Side-chain swaps in a minibinder against ribonuclease VapC

The target is ribonuclease VapC from Actinomycetes, and the sequence used here may be one domain of the protein. The site spans several helices and their adjoining loops, mixing nonpolar surface with acidic and basic side chains.

Target sequence: MIILDTNVVSEVLKPQPDARVVAWMESLTADVAITAVTLAELLAGLRRLPNDKRKTDLAAAVETAIRPYRDTRAIIAFDVLAAPRYAEILAARERGGLPISTGDAQIAAICRAHDATCATRNVKDFVHTGIALIDPWTGEAQSPTV

Starting binder, a helical minibinder of 84 residues: SEERKRELLEEFDKRMEELGKANKEKASMDVLIEKGQKVFEVAKKLPDFRENEEVRAAYRRFNKLIMRVAIYMVKELAKKGVSL

In silico complex, binder last:
């Protein structure tokens, strides 16, 4: 299973998404999921827009993009399965002098709880979280590191 | 049942084809939303994808097609000065 980080989903929803990311997404044969953290970030972004028809239209496009994940229960929450992994990740990153954001730590914890690969532009933000990584912009994969 | 699943997958494929044609022909945003909704209405009646590989494969096809539709919609909105 591959979990898409927010920056990958956001890239697909840009006016001119990077062709490498689009091709990578189209080449996937694995099951794909997103997190509830990513969904929250996308919805928060929409809320910052002025309330007009253009916001309504963009919200419909975003909902169109995420609807398959809702229908297959492939929007994965940060829950009791991820919580111990989150604590491990924070502690390990603090010991290593490499602080991690709450959102990234939650996404990494979800990936570990589900034995999933994280697709992200910011591979360096996820080093030493114990998850497999892939960068859709380059196609490069990294094995888990602690 | 297997018969019900088979009927639903046939209808799903028909609506997927209609959505794919509309996207290739660059139909309006309203048409694409409507046809996407029609695929979704059948998809939600399918058995749980985690217990059925045929349903899982159908969702992978739906995900790919709807991603292309969403990319096109965002491009058209950007021409009107709307973007995230």
């Amino acid at each position: 299973m591959i979990i898409l980080d927010t920056n990958v989903v956001s890239e697909v929803l840009k006016p001119q998404p990077d062709a490498r990311v689009v091709a990578w997404m189209e080449s996937l044969t694995a099951d794909v999921a997103i997190t509830a953290v990513t969904l929250a970030e996308l919805l928060a972004g929409l809320r910052r827009l002025p309330n007009d028809k253009r916001k309504t239209d963009l919200a419909a496009a975003v909902e169109t993009a995420i609807r398959p994940y809702r229908d297959t229960r492939a929007i994965i929450a940060f829950d009791v399965l991820a919580a111990p992994r989150y604590a491990e990740i924070l502690a390990a990153r603090e010991r290593g002098g490499l602080p991690i954001s709450t959102g990234d730590a939650q996404i990494a914890a979800i990936c570990r709880a589900h034995d999933a690969t994280c697709a992200t532009r910011n591979v360096k933000d996820f080093v030493h979280t114990g998850i497999a990584l892939i960068d859709p912009w380059t196609g490069e994969a990294q094995s888990p590191t602690v | 049942s297997e018969e019900r699943k088979r009927e639903l997958l046939e209808e799903f494929d028909k609506r997927m084809e209609e959505l794919g044609k509309a996207n290739k022909e660059k139909a309006s945003m309203d048409v694409l939303i409507e046809k996407g909704q029609k695929v979704f209405e059948v998809a939600k009646k399918l058995p749980d994808f985690r217990e059925n590989e045929e349903v899982r494969a159908a969702y992978r096809r739906f995900n790919k097609l709807i991603m292309r539709v969403a990319i096109y919609m965002v491009k058209e909105l950007a021409k009107k000065g709307v973007s995230l």

Every structure and outcome here is a computer prediction, and none has been measured. Each candidate applies one or two swaps to the running best and is compared with it. Swaps are always in the binder, and target residues are marked as such.

1. What does I66F, in the binder's third helix, do to the starting design? Result: The candidate comes out far ahead in the prediction. Isoleucine and phenylalanine both rest against target T64 and P68, but the larger ring probably covers that surface more fully. Nearby binder residues also gain contacts: M67 meets target A65, while V69 and A70 meet target T64. I66F is carried forward.

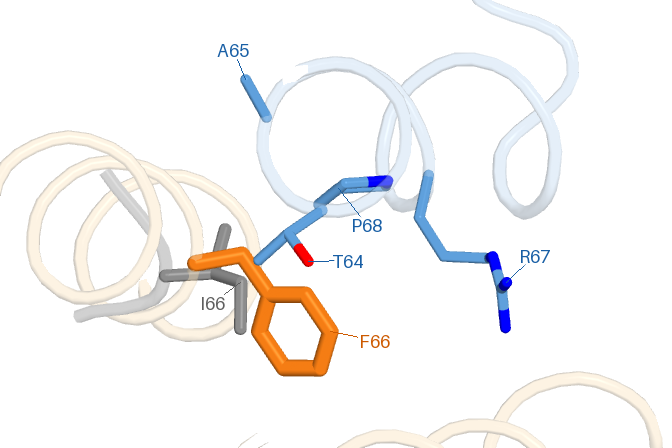
I66F beside target T64, A65, R67 and P68, with the old side chain in gray, the new one in orange and target residues in blue. These views use one predicted model apiece and draw its polar contacts as dashes; the description keeps to bonds found in a majority of the models.

2. How do R68Y and M73N, both in helix 3, fare together? Result: They fall far behind in the prediction. In the running best, binder R68 forms a salt bridge with target E26, and binder M73 lies against target A61 and T64. The candidate cannot be placed reliably, so its contacts are unknown. Losing the positive charge, putting a polar amide on a largely nonpolar patch, or both could be responsible. Neither swap is kept.

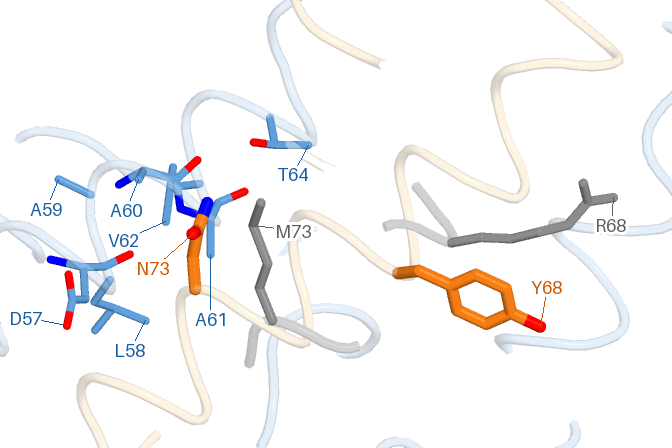
M73N and R68Y, with the candidate laid onto the earlier design's pose, shown with target residues including D57, L58, A61 and T64.

3. What follows from F40M in helix 2 with Y59F in helix 3? Result: This pair comes out behind in the prediction. Binder F40 touches target R67 and D71, whereas the slimmer methionine reaches only the arginine. Position 59 stays against target T72 without its hydroxyl. Binder R50 no longer sits near the like charge of target R73, but any relief seems insufficient. The cost cannot be assigned to either swap alone, and the running best stands.

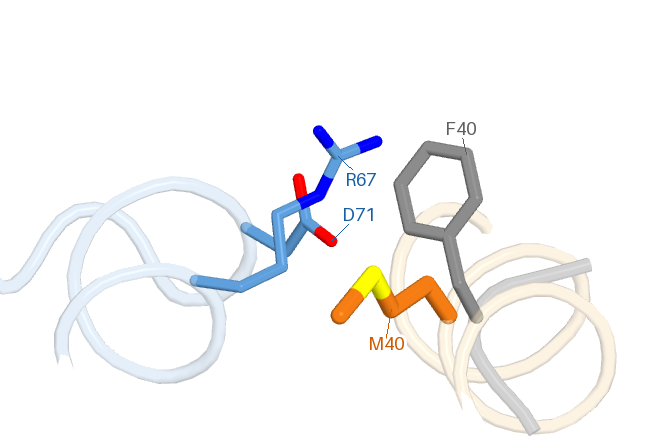
F40M next to target R67 and D71.

4. Where does R60V, in helix 3, leave the design? Result: Far behind in the prediction. Binder R60 makes a salt bridge with D31 in a target loop, and with valine there the binder has no dependable placement. A short, uncharged side chain cannot replace that pairing, which suggests that the bridge helps hold the binder in position. R60 stays.

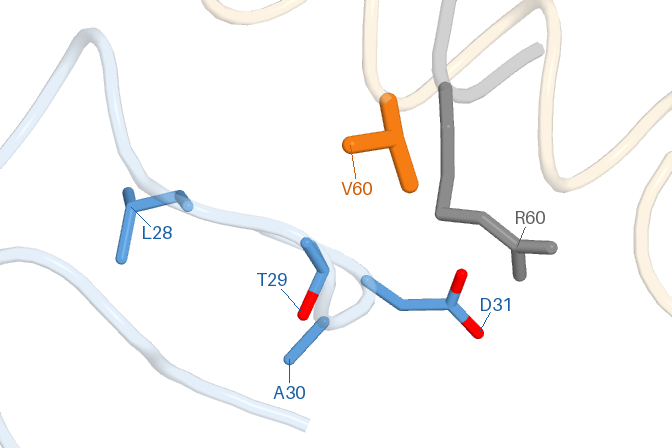
R60V by target L28, T29, A30 and D31.

5. What is the effect of K75E, a charge reversal in helix 3? Result: The prediction puts it about level with the running best. The lysine has no consistent partner on the target, and the glutamate only grazes target P15. Charge probably matters little at so peripheral a position. The swap is not kept.

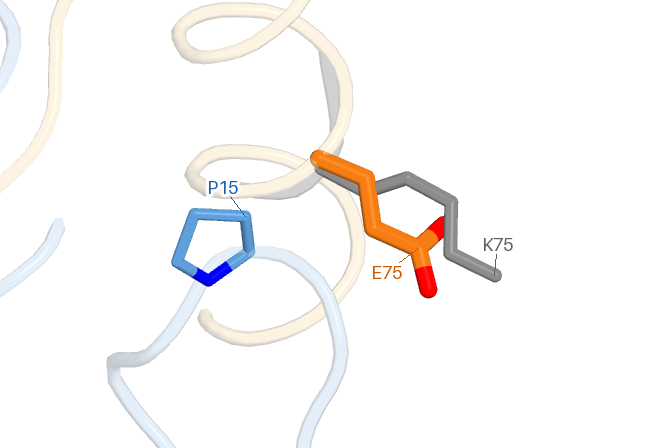
K75E near target P15.

6. What happens with N63I in helix 3 and L84F at the binder's C-terminus? Result: The candidate lands far behind in the prediction. Beforehand, binder N63 lies against target P68 and Y69, and binder L84 against target L46 and L58. Afterwards the modelled arrangement is too uncertain to read. The ring may be too bulky for the space by those leucines, or isoleucine may fit poorly among its present neighbours, but the pair does not separate these possibilities. Both are dropped.

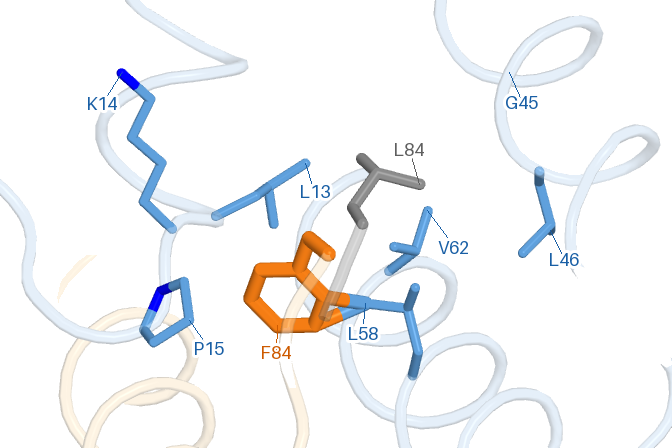
L84F with target residues including L13, P15, L46 and L58.

7. How does the design respond to D48N in helix 2 and V82L in the C-terminal tail? Result: It comes out behind in the prediction. Binder D48 has a salt bridge with target R73, which the neutral asparagine merely brushes. Leucine at 82 keeps the valine's contacts with target R54 and L58 and adds target L49. The lost bridge is a plausible cost, although the larger leucine may also contribute. The running best is unchanged.

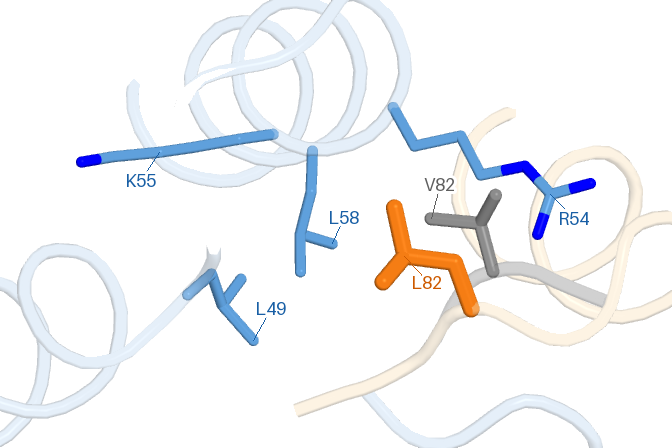
V82L among target L49, R54, K55 and L58.

8. What comes of P47L in helix 2? Result: This swap moves ahead in the prediction. Proline makes no lasting contact with the target, while leucine reaches target T72 and R73. The surroundings adjust, with binder F62 replacing binder F49 against target T72 and binder M67 leaving target A65. The added nonpolar reach probably helps, and leucine may also suit the helix better. P47L joins the running best.

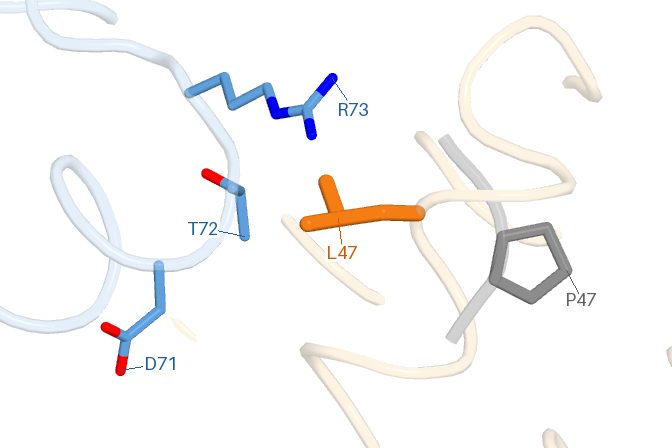
P47L alongside target D71, T72 and R73.

9. How do Q37D and F40M, a turn apart in helix 2, compare with the running best? Result: Together they come out ahead in the prediction. At position 37, a hydrogen bond to target R67 becomes a salt bridge. Methionine at 40 this time retains both target R67 and D71, while binder K44 gains contact with target D71 and binder V82 with target L58. The new charge pair is a reasonable explanation, especially as F40M also appears in candidate 3, but neither swap is tested alone. Both are carried forward.

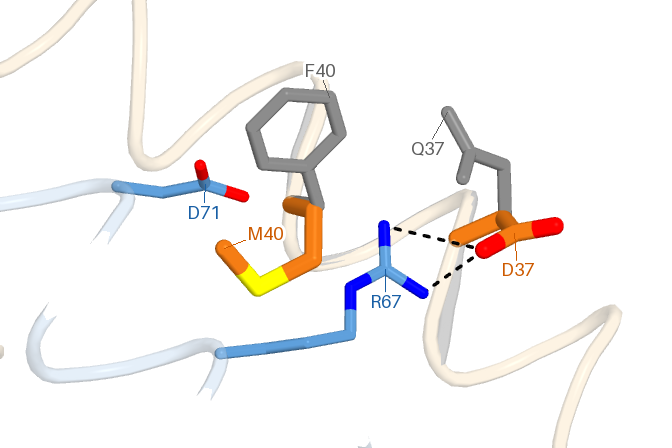
Q37D and F40M facing target R67 and D71.

10. What does reversing a charge in helix 3 with R68E do? Result: The prediction leaves the candidate far behind. The arginine's salt bridge with target E26 gives way to two acids side by side. Binder K64 and M67 also stop resting against that glutamate, and binder I71 loses target V22. Repulsion appears to disturb this whole stretch, a reading consistent with candidate 2, which also lacks the arginine. R68 is retained.

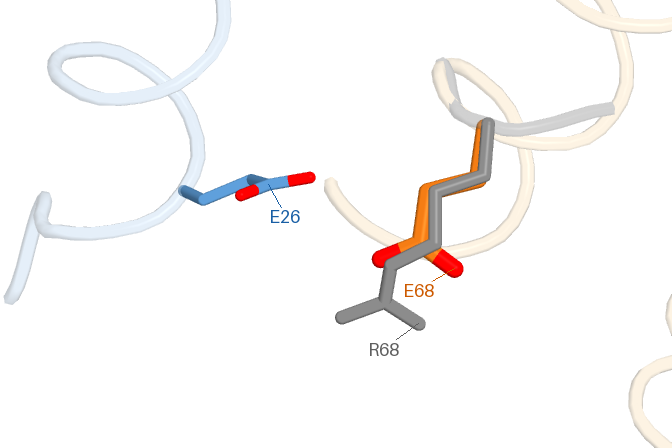
R68E opposite target E26.

11. What happens when I71W and V74Y put two aromatic rings on helix 3? Result: The design comes out far behind in the prediction. Tryptophan keeps the isoleucine's contacts with target V12 and V22 and adds a hydrogen bond to the backbone of target V12. Tyrosine keeps target L13, K14 and P15 and adds target L58. However, binder R60 fits less closely against target D31, as do binder M67 and R68 against target E26. The extra bulk may shift the helix away from these acids. Neither swap is kept.

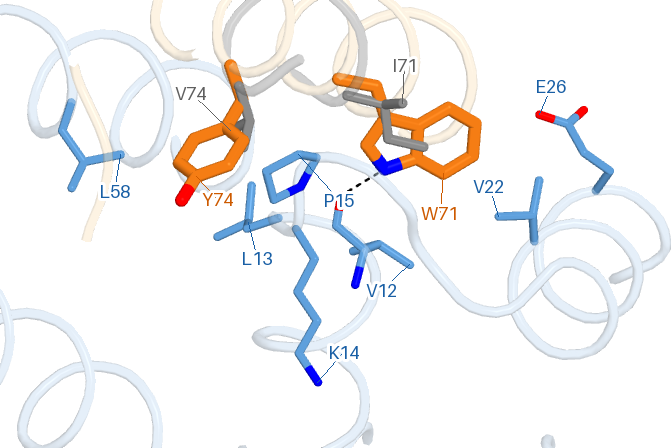
I71W and V74Y with target V12, L13, K14, P15, V22, E26 and L58.

12. Where do the adjacent helix 3 swaps F62L and N63Q place the design? Result: Ahead in the prediction. Leucine holds on to target P68 but gives up the phenylalanine's contact with target T72. Glutamine, one carbon longer than asparagine, stays against target Y69 and adds a hydrogen bond to the backbone of target V32. Elsewhere, binder F66 gains target R67, binder K44 comes near that same positive charge, and binder R60 loses target A30. The gain could reflect an easier fit at 62, longer reach at 63 or both. The pair is carried forward.

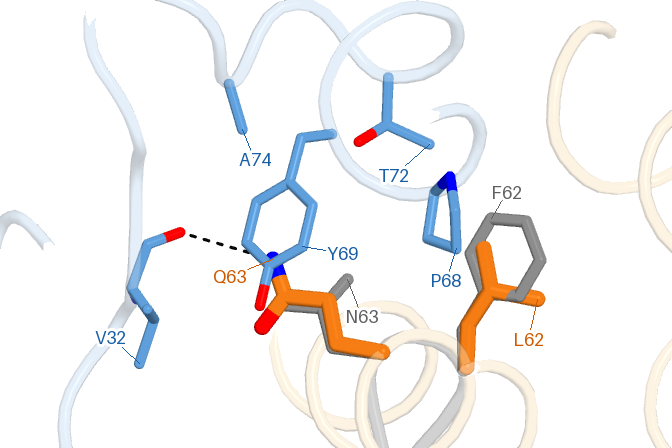
F62L and N63Q near target V32, P68, Y69, T72 and A74.

13. What does adding a hydroxyl to helix 3 through A70S change? Result: The two designs are roughly even in the prediction. Serine sits against target T64 and A65 as alanine does, and it hydrogen-bonds to the backbone of target A61. That bond may only repay the cost of taking the hydroxyl out of water. Binder A70 remains.

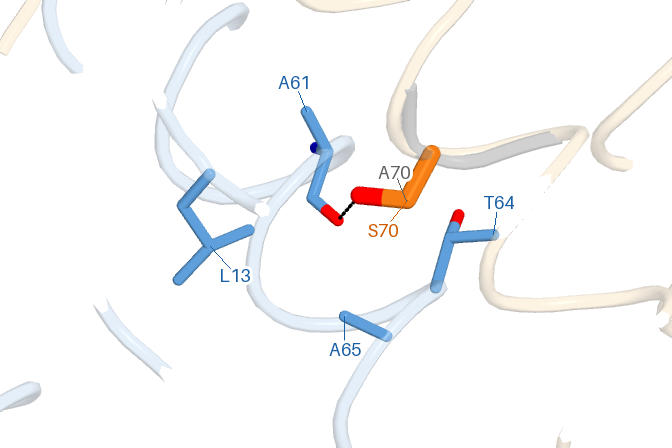
A70S amid target L13, A61, T64 and A65.

14. How does Y59S fare alongside Q63F, both in helix 3? Result: The combination falls behind in the prediction. Serine loses the tyrosine's contact with target T72. Phenylalanine touches target V32, P68 and Y69 but cannot make the glutamine's backbone hydrogen bond. Binder L47 also parts from target R73, and binder M67 from target V12. A gap at 59 or crowding at 63 could explain the outcome. Both swaps are set aside.

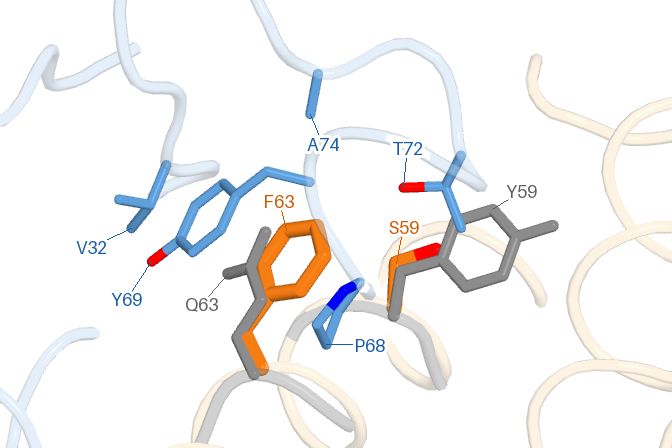
Y59S and Q63F with target V32, P68, Y69, T72 and A74.

15. What is the outcome of R56K in helix 3? Result: It comes out about level in the prediction. The arginine forms a salt bridge with target D31, which the lysine scarcely reaches. The positive charge is preserved and binder R60 is still available to that aspartate, which may be why little changes. The running best keeps R56.

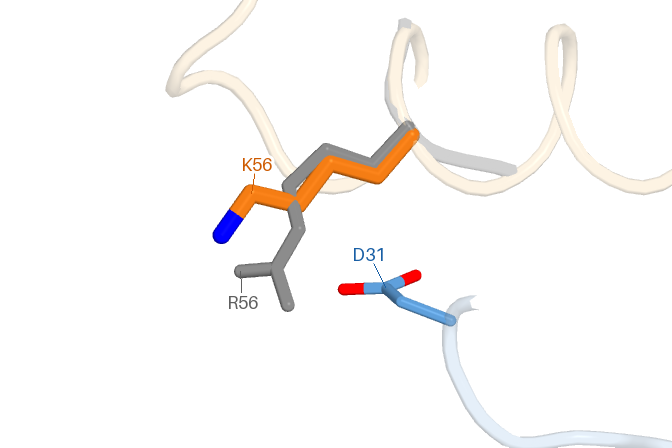
R56K close to target D31.

16. What do K44E in helix 2 and F66M in helix 3 do together? Result: The prediction shows no clear lead either way. Position 44 still touches target D71, but trades a like-charge approach to target R67 for one to that aspartate. Methionine at 66 covers target T64, R67 and P68, as the ring does. One repulsion seems to replace another while a long nonpolar chain stands in for phenylalanine, though opposing effects could also cancel. Neither swap is adopted.

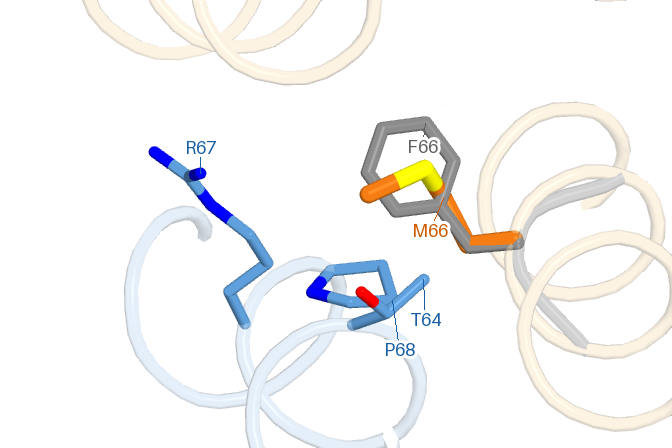
F66M against target T64, R67 and P68.

17. How does Q63I in helix 3 compare on its own? Result: It runs about even in the prediction. Isoleucine keeps contact with target Y69 and loses the hydrogen bond to the backbone of target V32. Binder R60 regains target A30, and binder K44 is no longer close to target R67. The hydrogen bond therefore looks dispensable. This also points toward L84F as the trouble in candidate 6, although the surrounding binder sequence differs there. Q63 stays.

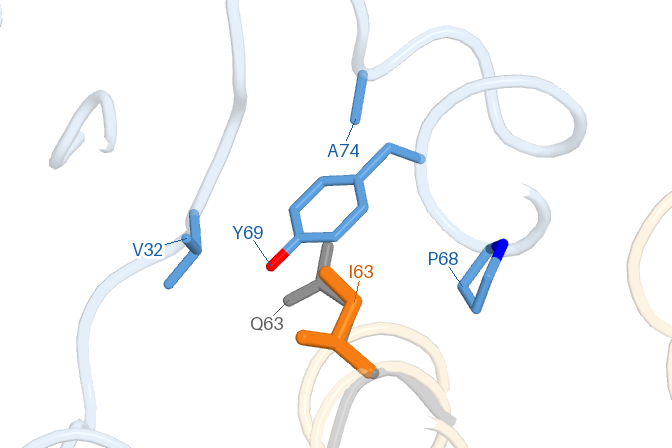
Q63I beside target V32, P68, Y69 and A74.

18. What does L84E do at the binder's C-terminus? Result: The candidate is neither clearly ahead nor behind in the prediction. Leucine lies against target L13 and L58, whereas glutamate finds no regular partner. Binder K44 again moves out of range of target R67. The terminal leucine's contacts seem to contribute little, so any harm from phenylalanine there would more likely come from its bulk. The swap is not carried forward.

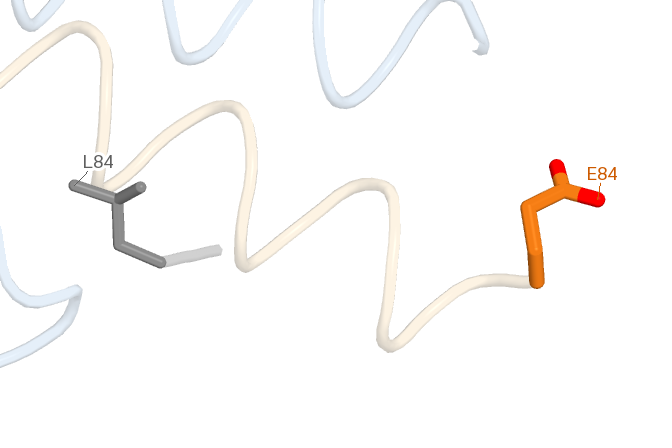
L84E, with the old binder laid onto the new pose and no target residue near enough to be drawn.

The best design overall is candidate 12, which comes out far ahead of the start in the prediction and has a confidently modelled interface. It carries Q37D, F40M, P47L, F62L, N63Q and I66F.

Final sequence: SEERKRELLEEFDKRMEELGKANKEKASMDVLIEKGDKVMEVAKKLLDFRENEEVRAAYRRLQKLFMRVAIYMVKELAKKGVSL

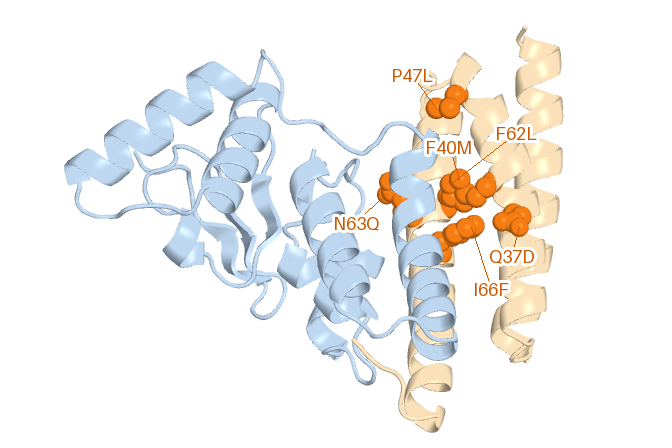
The whole final complex, with the target in pale blue, the binder in pale orange and the side chains that differ from the start as orange spheres.

Against this target, the predictions favor a binder whose third helix presents a closely fitted nonpolar face. Position 66 does best with a large nonpolar side chain over target T64 and P68: phenylalanine is far ahead of isoleucine, and methionine appears acceptable in a paired swap. Binder M67, I71, M73 and V74 continue that face, with a small residue, alanine or serine, at 70. Leucine at 62 works with either glutamine or isoleucine at 63, beside a tyrosine at 59 that covers target T72.

The predictions also favor complementary charge, above all binder R60 facing target D31 and binder R68 facing target E26. On helix 2, they prefer leucine at 47 against target T72 and R73, and aspartate at 37 together with methionine at 40 beside target R67. Binder positions 56, 75 and 84 tolerate the single swaps tried there.

The changes to avoid, as predicted, are removing the positive charge at 60, reversing it at 68, and placing bulky aromatics at 71 and 74 together. Paired swaps also suggest caution with a neutral residue at 48, a small one at 59, a polar one at 73 and phenylalanine at 63 or 84. An added contact or hydrogen bond does not by itself improve predicted binding, particularly when the fit around the target's two acids loosens.